Tuning a minibinder against an Aha1-like domain

The target is a protein from Croceivirga radicis that contains an Activator of Hsp90 ATPase homologue 1/2-like C-terminal domain. Its binding site spans a helix, several strands and their neighboring loops, with aromatic and aliphatic side chains bordered by polar and charged ones.

The target sequence: MLNKDSFHLTRTANAQHTLLWETYTNPDHIKHWNYPSYDWKCIDIEVNLKEGGFFKCKLQSVKDDFLLEFNAVFNKVITNRLLDFTESYGRNFIMEFTPNENGCIIMHKADYESQNSVKVQQEYISLIIDNYITYSEKLQQSLL

The starting minibinder, 64 residues long: MKTKEEILEIVKEYAEKLDPKARLKELMLSMLGEQNSDPEKIIKAAENQFSDYPGFEELLKKLK

Co-folded model of the target and the binder:
Amino acid sequence: MLNKDSFHLTRTANAQHTLLWETYTNPDHIKHWNYPSYDWKCIDIEVNLKEGGFFKCKLQSVKDDFLLEFNAVFNKVITNRLLDFTESYGRNFIMEFTPNENGCIIMHKADYESQNSVKVQQEYISLIIDNYITYSEKLQQSLL
Amino acid sequence: MKTKEEILEIVKEYAEKLDPKARLKELMLSMLGEQNSDPEKIIKAAENQFSDYPGFEELLKKLK
């Protein structure tokens, strides 16, 4: 059985890479896409967008009082191009933004953790990235 | 009384038979279990997340 270390995801987004950077890094935008379903709200978002800075947020269940905390440290920040960050349980993530003629190529690398199936982790990661891209594309269209 | 790990395994087996939305709910419960030690809180969360899913009464019976 092969054990893969990370999930790699590539998407083409119909939005400018500078807009995609803004929607990925600004708490006022993050709250609109960073949740797996309407059963959750992404709240208390803090972003200190620099090498050694941190990202914090919470996912609050709308059905009960349970709250998930997420914390990460940025390892590398190249404005409009690259984020490399490690969350508090040791998983590393990379987001790359490569402009093309009419939009942007998004490349995402997400480390797996050992407690959950590869399948459900891929489903969650894909859902969040697709939420993010959908939100960003709608915002781009509203500016035209 | 079931341990947190036993509870999460029961929910995992239940959710694996359903749809992608159920699997994502199970993933969220696993994350809650990483951050909370009380098995009763995990059971209550499972009740709230799956109360409208098929087989819920059987799930509840196994959890309690």

The binder meets this site mainly through its second helix, with support from its third. All structures and effects on binding here are a prediction model's informed guesses, and none has been measured. Each mutant makes swaps in the parent sequence, meaning the best binder so far.

What does E26S+M28L+M31L+Q35N do? E26 only grazes target N116, while M28 rests on target P36, W40 and L68, and M31 on target L68, F70 and Y124. Q35 touches target L68 and hydrogen bonds to the backbone of target E69. Predicted binding is greatly reduced, and no reliable pose emerges. Shorter side chains may fail to reach their partners, but no single swap can be blamed.

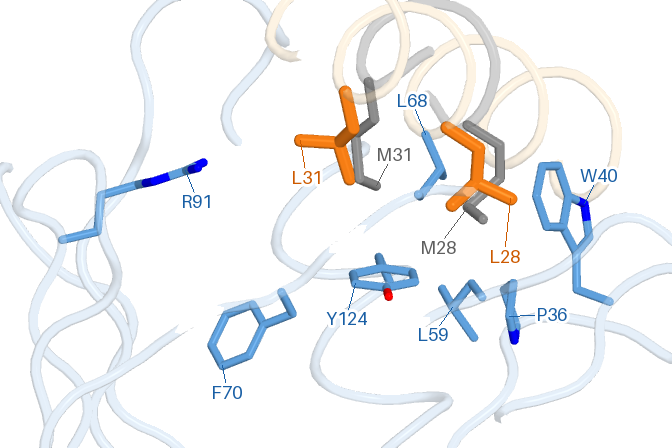
M28L and M31L near target W40, L68, F70 and Y124, with old side chains gray, new ones orange and target residues blue. In every panel, a dashed line is a polar contact in that particular model; the text counts only contacts that most of the models share.

How about Q35H+K41A? Q35 holds the target strand at E69, whereas K41, in the third helix, has no stable partner. This mutant ranks far worse and cannot be placed with confidence. Losing glutamine's backbone hydrogen bond is a plausible cause, though K41A may contribute.

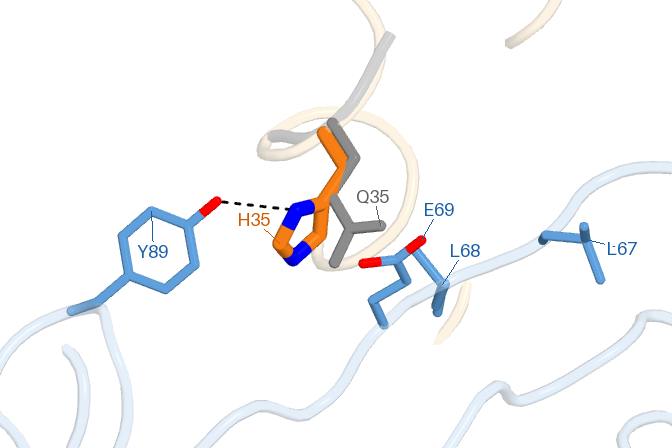
Q35H beside target L67, L68, E69 and Y89.

What happens when E34R reverses a charge? The glutamate makes only glancing contact with target Y89 and Q115. The swap is predicted to improve binding and joins the parent sequence. Arginine lies against target Y89, hydrogen bonds to Q115 and forms a salt bridge with E113. Its reach and positive charge seem to outweigh any repulsion from the target's nearby R91.

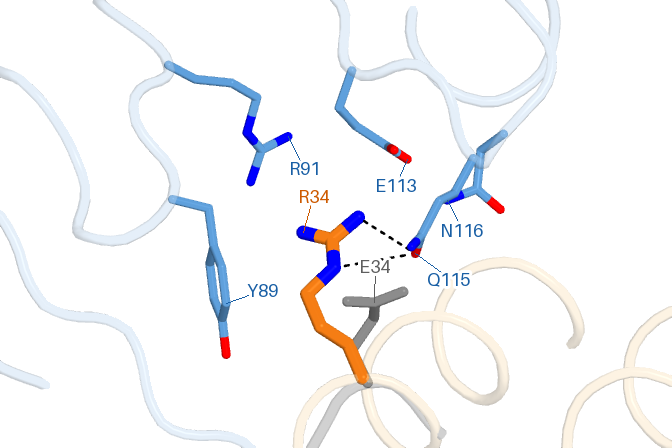
E34R among target Y89, R91, E113 and Q115.

Does the loop swap S37I matter? S37 has no lasting contact with the target. The result is a predicted loss. Isoleucine finds no partner either, but R34 loses its salt bridge to target E113, and Q35 gives up packing against target E69 while gaining a backbone hydrogen bond to target L67. A branched side chain may shift the loop and the adjoining helix.

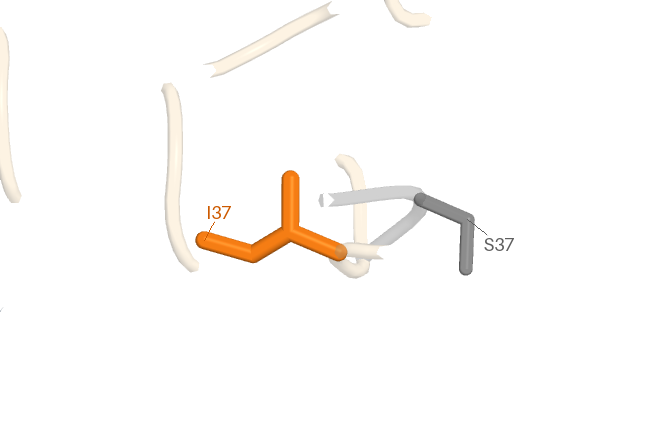
S37I, with no target residue near enough to draw.

What comes of L24R? L24 sits against E123 and Y124 on the target's helix. The swap is computed to be strongly unfavorable. Arginine leaves both and touches target L127, forming no salt bridge with E123. This spot probably suits a compact hydrophobic side chain despite the neighboring acid.

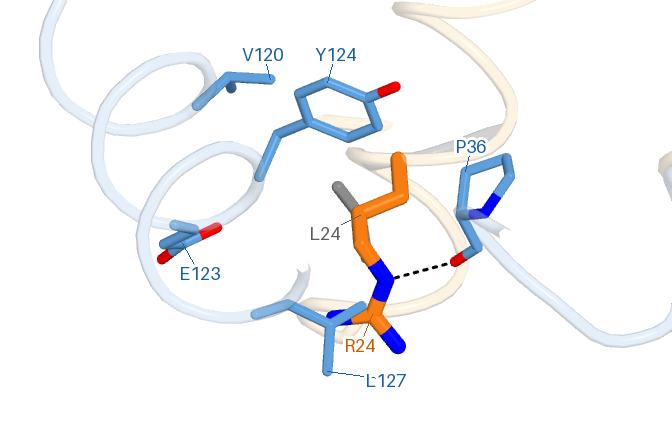
L24R near target E123, Y124 and L127.

How does R23A+S30L+Q35H+N48H fare? R23 forms a salt bridge with target E123, while S30, Q35 and N48 hydrogen bond to target N116, E69 and D64, respectively. It ranks far worse, with no dependable pose. Disturbing so many polar links together may be the cause, but their individual costs cannot be separated.

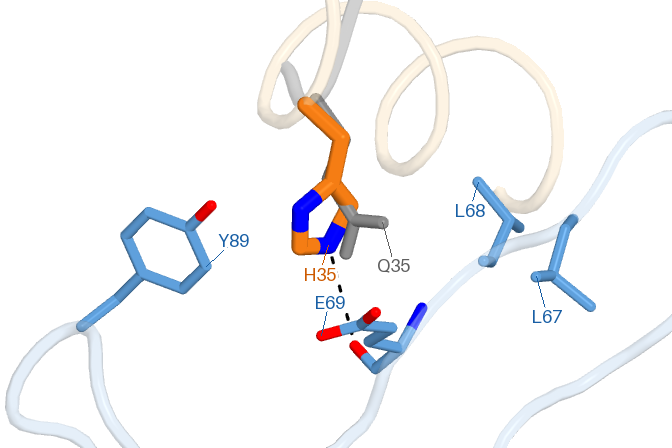
Q35H with target L67, L68, E69 and Y89.

Does the move between isomers in L27I make a difference? L27 nestles against target N116, V120 and Y124. Predicted binding is reduced. Isoleucine keeps those partners and adds target Q121, and L24 now reaches target L127, so the contacts do not explain the result. Branching close to the backbone may simply suit this helix less well.

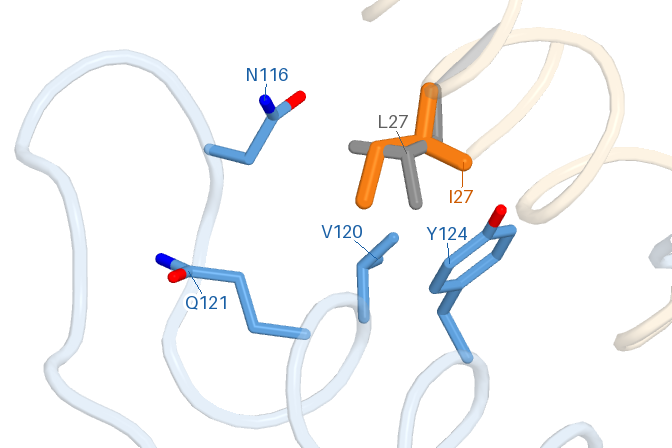
L27I against target N116, V120, Q121 and Y124.

What about R34I+Q35Y? R34 engages target Y89, E113 and Q115, and Q35 lies along target L68 and E69. The pair brings a large predicted loss and leaves the binder's placement uncertain. Isoleucine cannot form a salt bridge, and tyrosine may fit poorly against the strand, so either could be responsible.

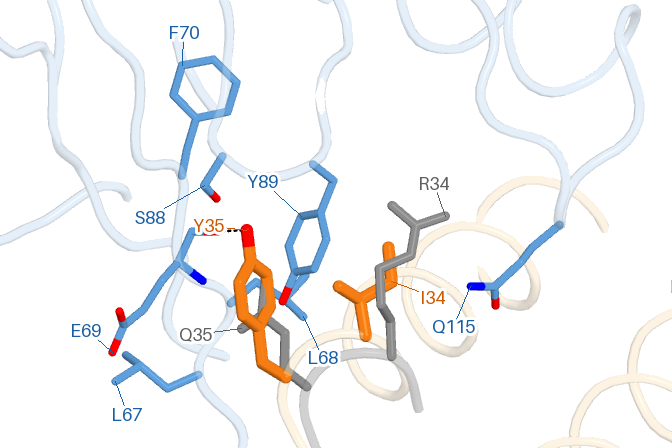
R34I and Q35Y near target L68, E69, Y89 and Q115.

What follows from S30Y+R34A? S30 hydrogen bonds to target N116, close to where R34 meets target E113 and Q115. These swaps are predicted to impair binding. Tyrosine leans on target Q115 and N116 without the hydrogen bond, and alanine keeps none of arginine's contacts. The new packing apparently cannot replace what is removed.

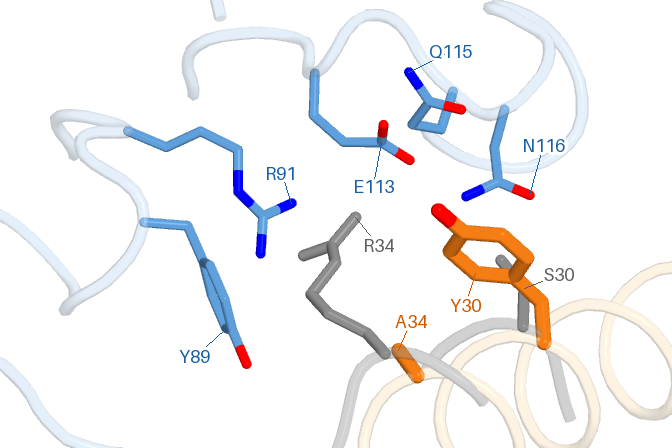
S30Y and R34A beside target Y89, E113, Q115 and N116.

Where does L27Q+N36S rank? L27 covers target N116, V120 and Y124, while the binder's loop residue N36 just brushes target F66. It ranks far below the parent sequence. Q27 still touches target V120 and Y124, and both it and E26 hydrogen bond to target N116, which loses its bond to binder S30. S36 has no stable contact, and target F66 exchanges binder K41 for L29. A polar amide on a hydrophobic surface is the likeliest cost, although the swaps are not tested separately.

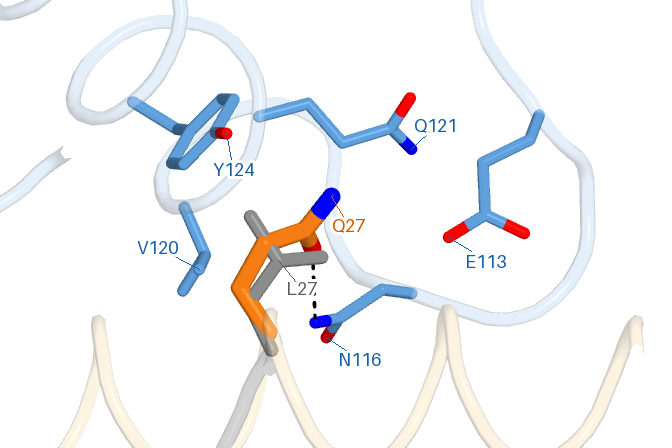
L27Q near target N116, V120 and Y124.

What is the effect of K25M+K41T+I42M+A45I? K25 forms a salt bridge with target D39. In the current parent sequence, K41 and A45 rest on target F66, which I42 only skims. The combination is computed to be unfavorable. M25 touches target D39 without pairing charges, and of the other swapped residues only I45 reaches target F66. The missing salt bridge and thinner packing may both count.

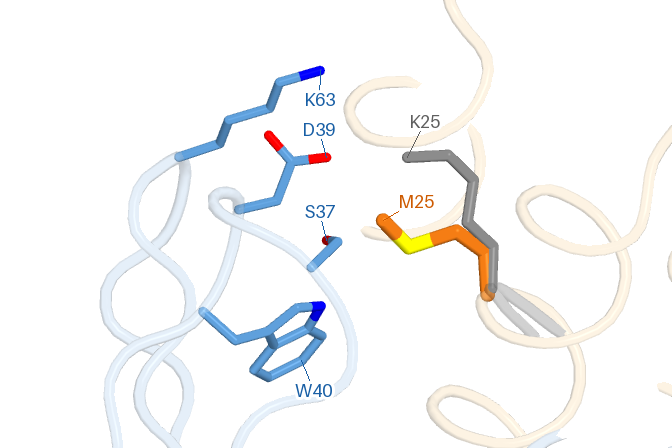
K25M beside target D39, W40 and K63.

How does the binder respond to P20E+E26D? P20 lightly touches target E123, as E26 does target N116. Predicted binding is improved, and both swaps enter the parent sequence. E20 lies against target E123 despite their like charges, D26 stays marginal, and K12 in the first helix gains a hydrogen bond to target N116. The benefit may be indirect, since the swapped residues' own contacts hardly explain it.

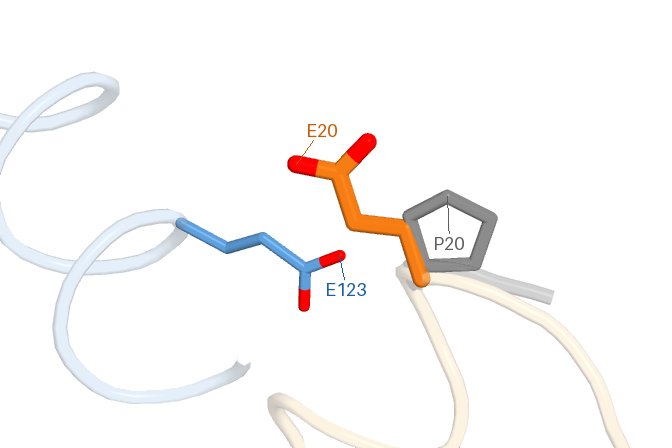
P20E next to target E123.

What does E20I+S30Y bring? E20 contacts target E123, and S30 supplies its hydrogen bond to target N116. The predicted loss is large, with no trustworthy pose to inspect. Both mutants containing S30Y rank worse, suggesting that a bulky ring is unwelcome here, though neither isolates it.

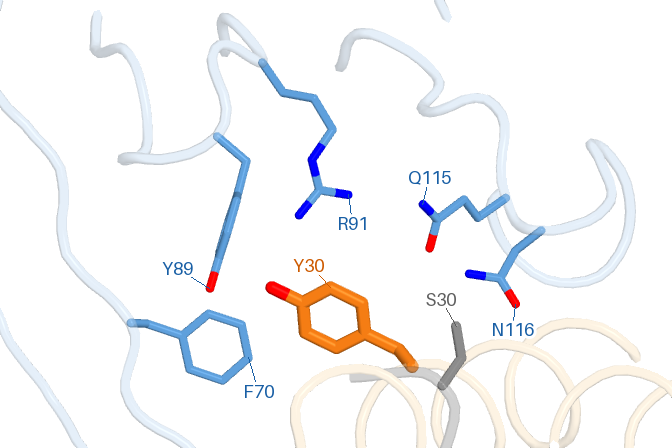
S30Y, overlaid on the earlier design's pose, near target Y89, Q115 and N116.

And R23Y+L27N? R23 pairs with target E123, both residues touch target V120, and L27 also meets target N116 and Y124. Predicted binding is sharply reduced, and the model settles on no convincing arrangement. Removing a salt bridge while making a hydrophobic contact polar probably undermines the hold on the target's helix.

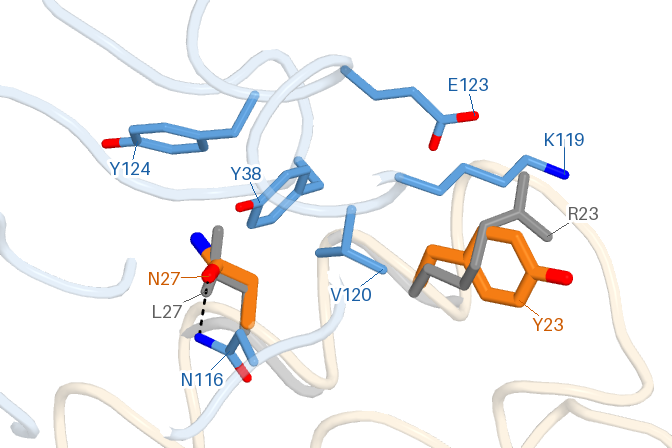
R23Y and L27N near target V120, E123 and Y124.

What happens with E20K+M28L+M31E+F50L? E20 sits by target E123, M28 on target P36 and W40, and M31 on target L68 and F70, while F50 has no consistent target contact. This mutant ranks better and becomes the parent sequence. K20 touches target E123 without the like-charge pairing, and L28 adds target L68 and Y124. E31 keeps methionine's partners and hydrogen bonds to target Y89, although L27 slips away from target N116. Charge relief, broader packing and the new bond could each help. M28L also appeared in the first mutant, a reminder that a combination's rank says little about any one member.

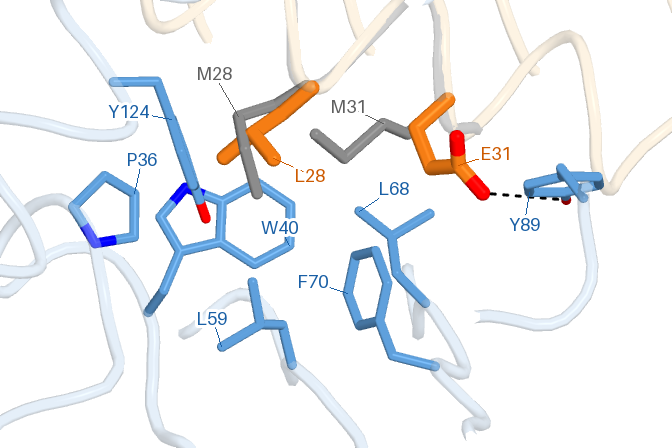
M28L and M31E among target W40, L68, F70, Y89 and Y124.

How does K12H+R23H compare? K12 hydrogen bonds to target N116, and R23 touches target V120 while bridging to E123. The pair is predicted to impair binding severely. H12 loses contact, and H23 retains only target V120. Elsewhere, L28 leaves target P36 and E31 loses its bond to target Y89, while L27 gains target N116 and Q121, and Q49 bonds to target S61. Histidine, shorter and mostly neutral, probably cannot stand in for these long, positive side chains.

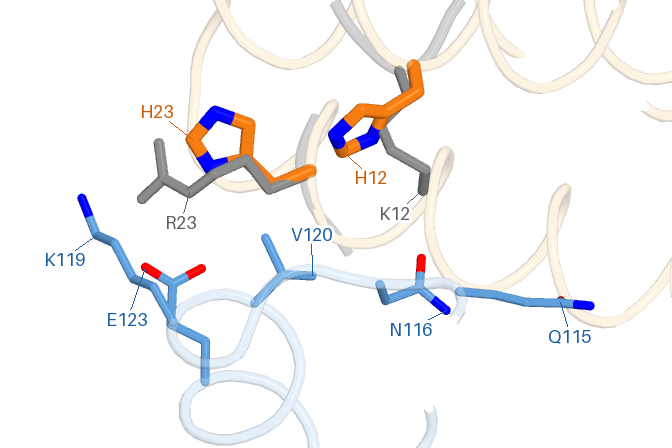
K12H and R23H near target N116, V120 and E123.

The best design carries P20K+E26D+M28L+M31E+E34R+F50L relative to the start. It ranks far better than the starting binder, and its interface is predicted with confidence.

Its sequence: MKTKEEILEIVKEYAEKLDKKARLKDLLLSELGRQNSDPEKIIKAAENQLSDYPGFEELLKKLK

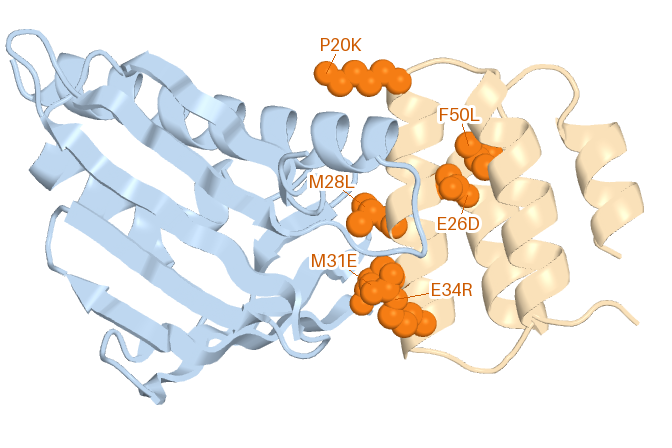
The whole final complex, with the target pale blue, the binder pale orange and side chains that differ from the start as orange spheres.

Against this target, the predictions favor a helix with leucines at binder positions 24, 27, 28 and 32, covering target W40, F66, L68, V120 and Y124. Position 31 packs against target L68 and F70, and glutamate there can also bond to target Y89. The third helix adds K41 and A45 against target F66, and N48 against target D64.

Around that core, the predictions favor long, positive side chains at binder positions 23, 25 and 34, facing target E123, D39 and E113, respectively. Arginine at 34 has the clearest support, since it was introduced alone. A small serine at 30 and lysine at 12 hydrogen bond to target N116, while glutamine at 35 reaches the backbone of target E69.

Single swaps argue against arginine at 24 and isoleucine at 27 or 37. Combined swaps suggest, less directly, avoiding polar residues at 27, bulk at 30 and the replacement of R23 or Q35.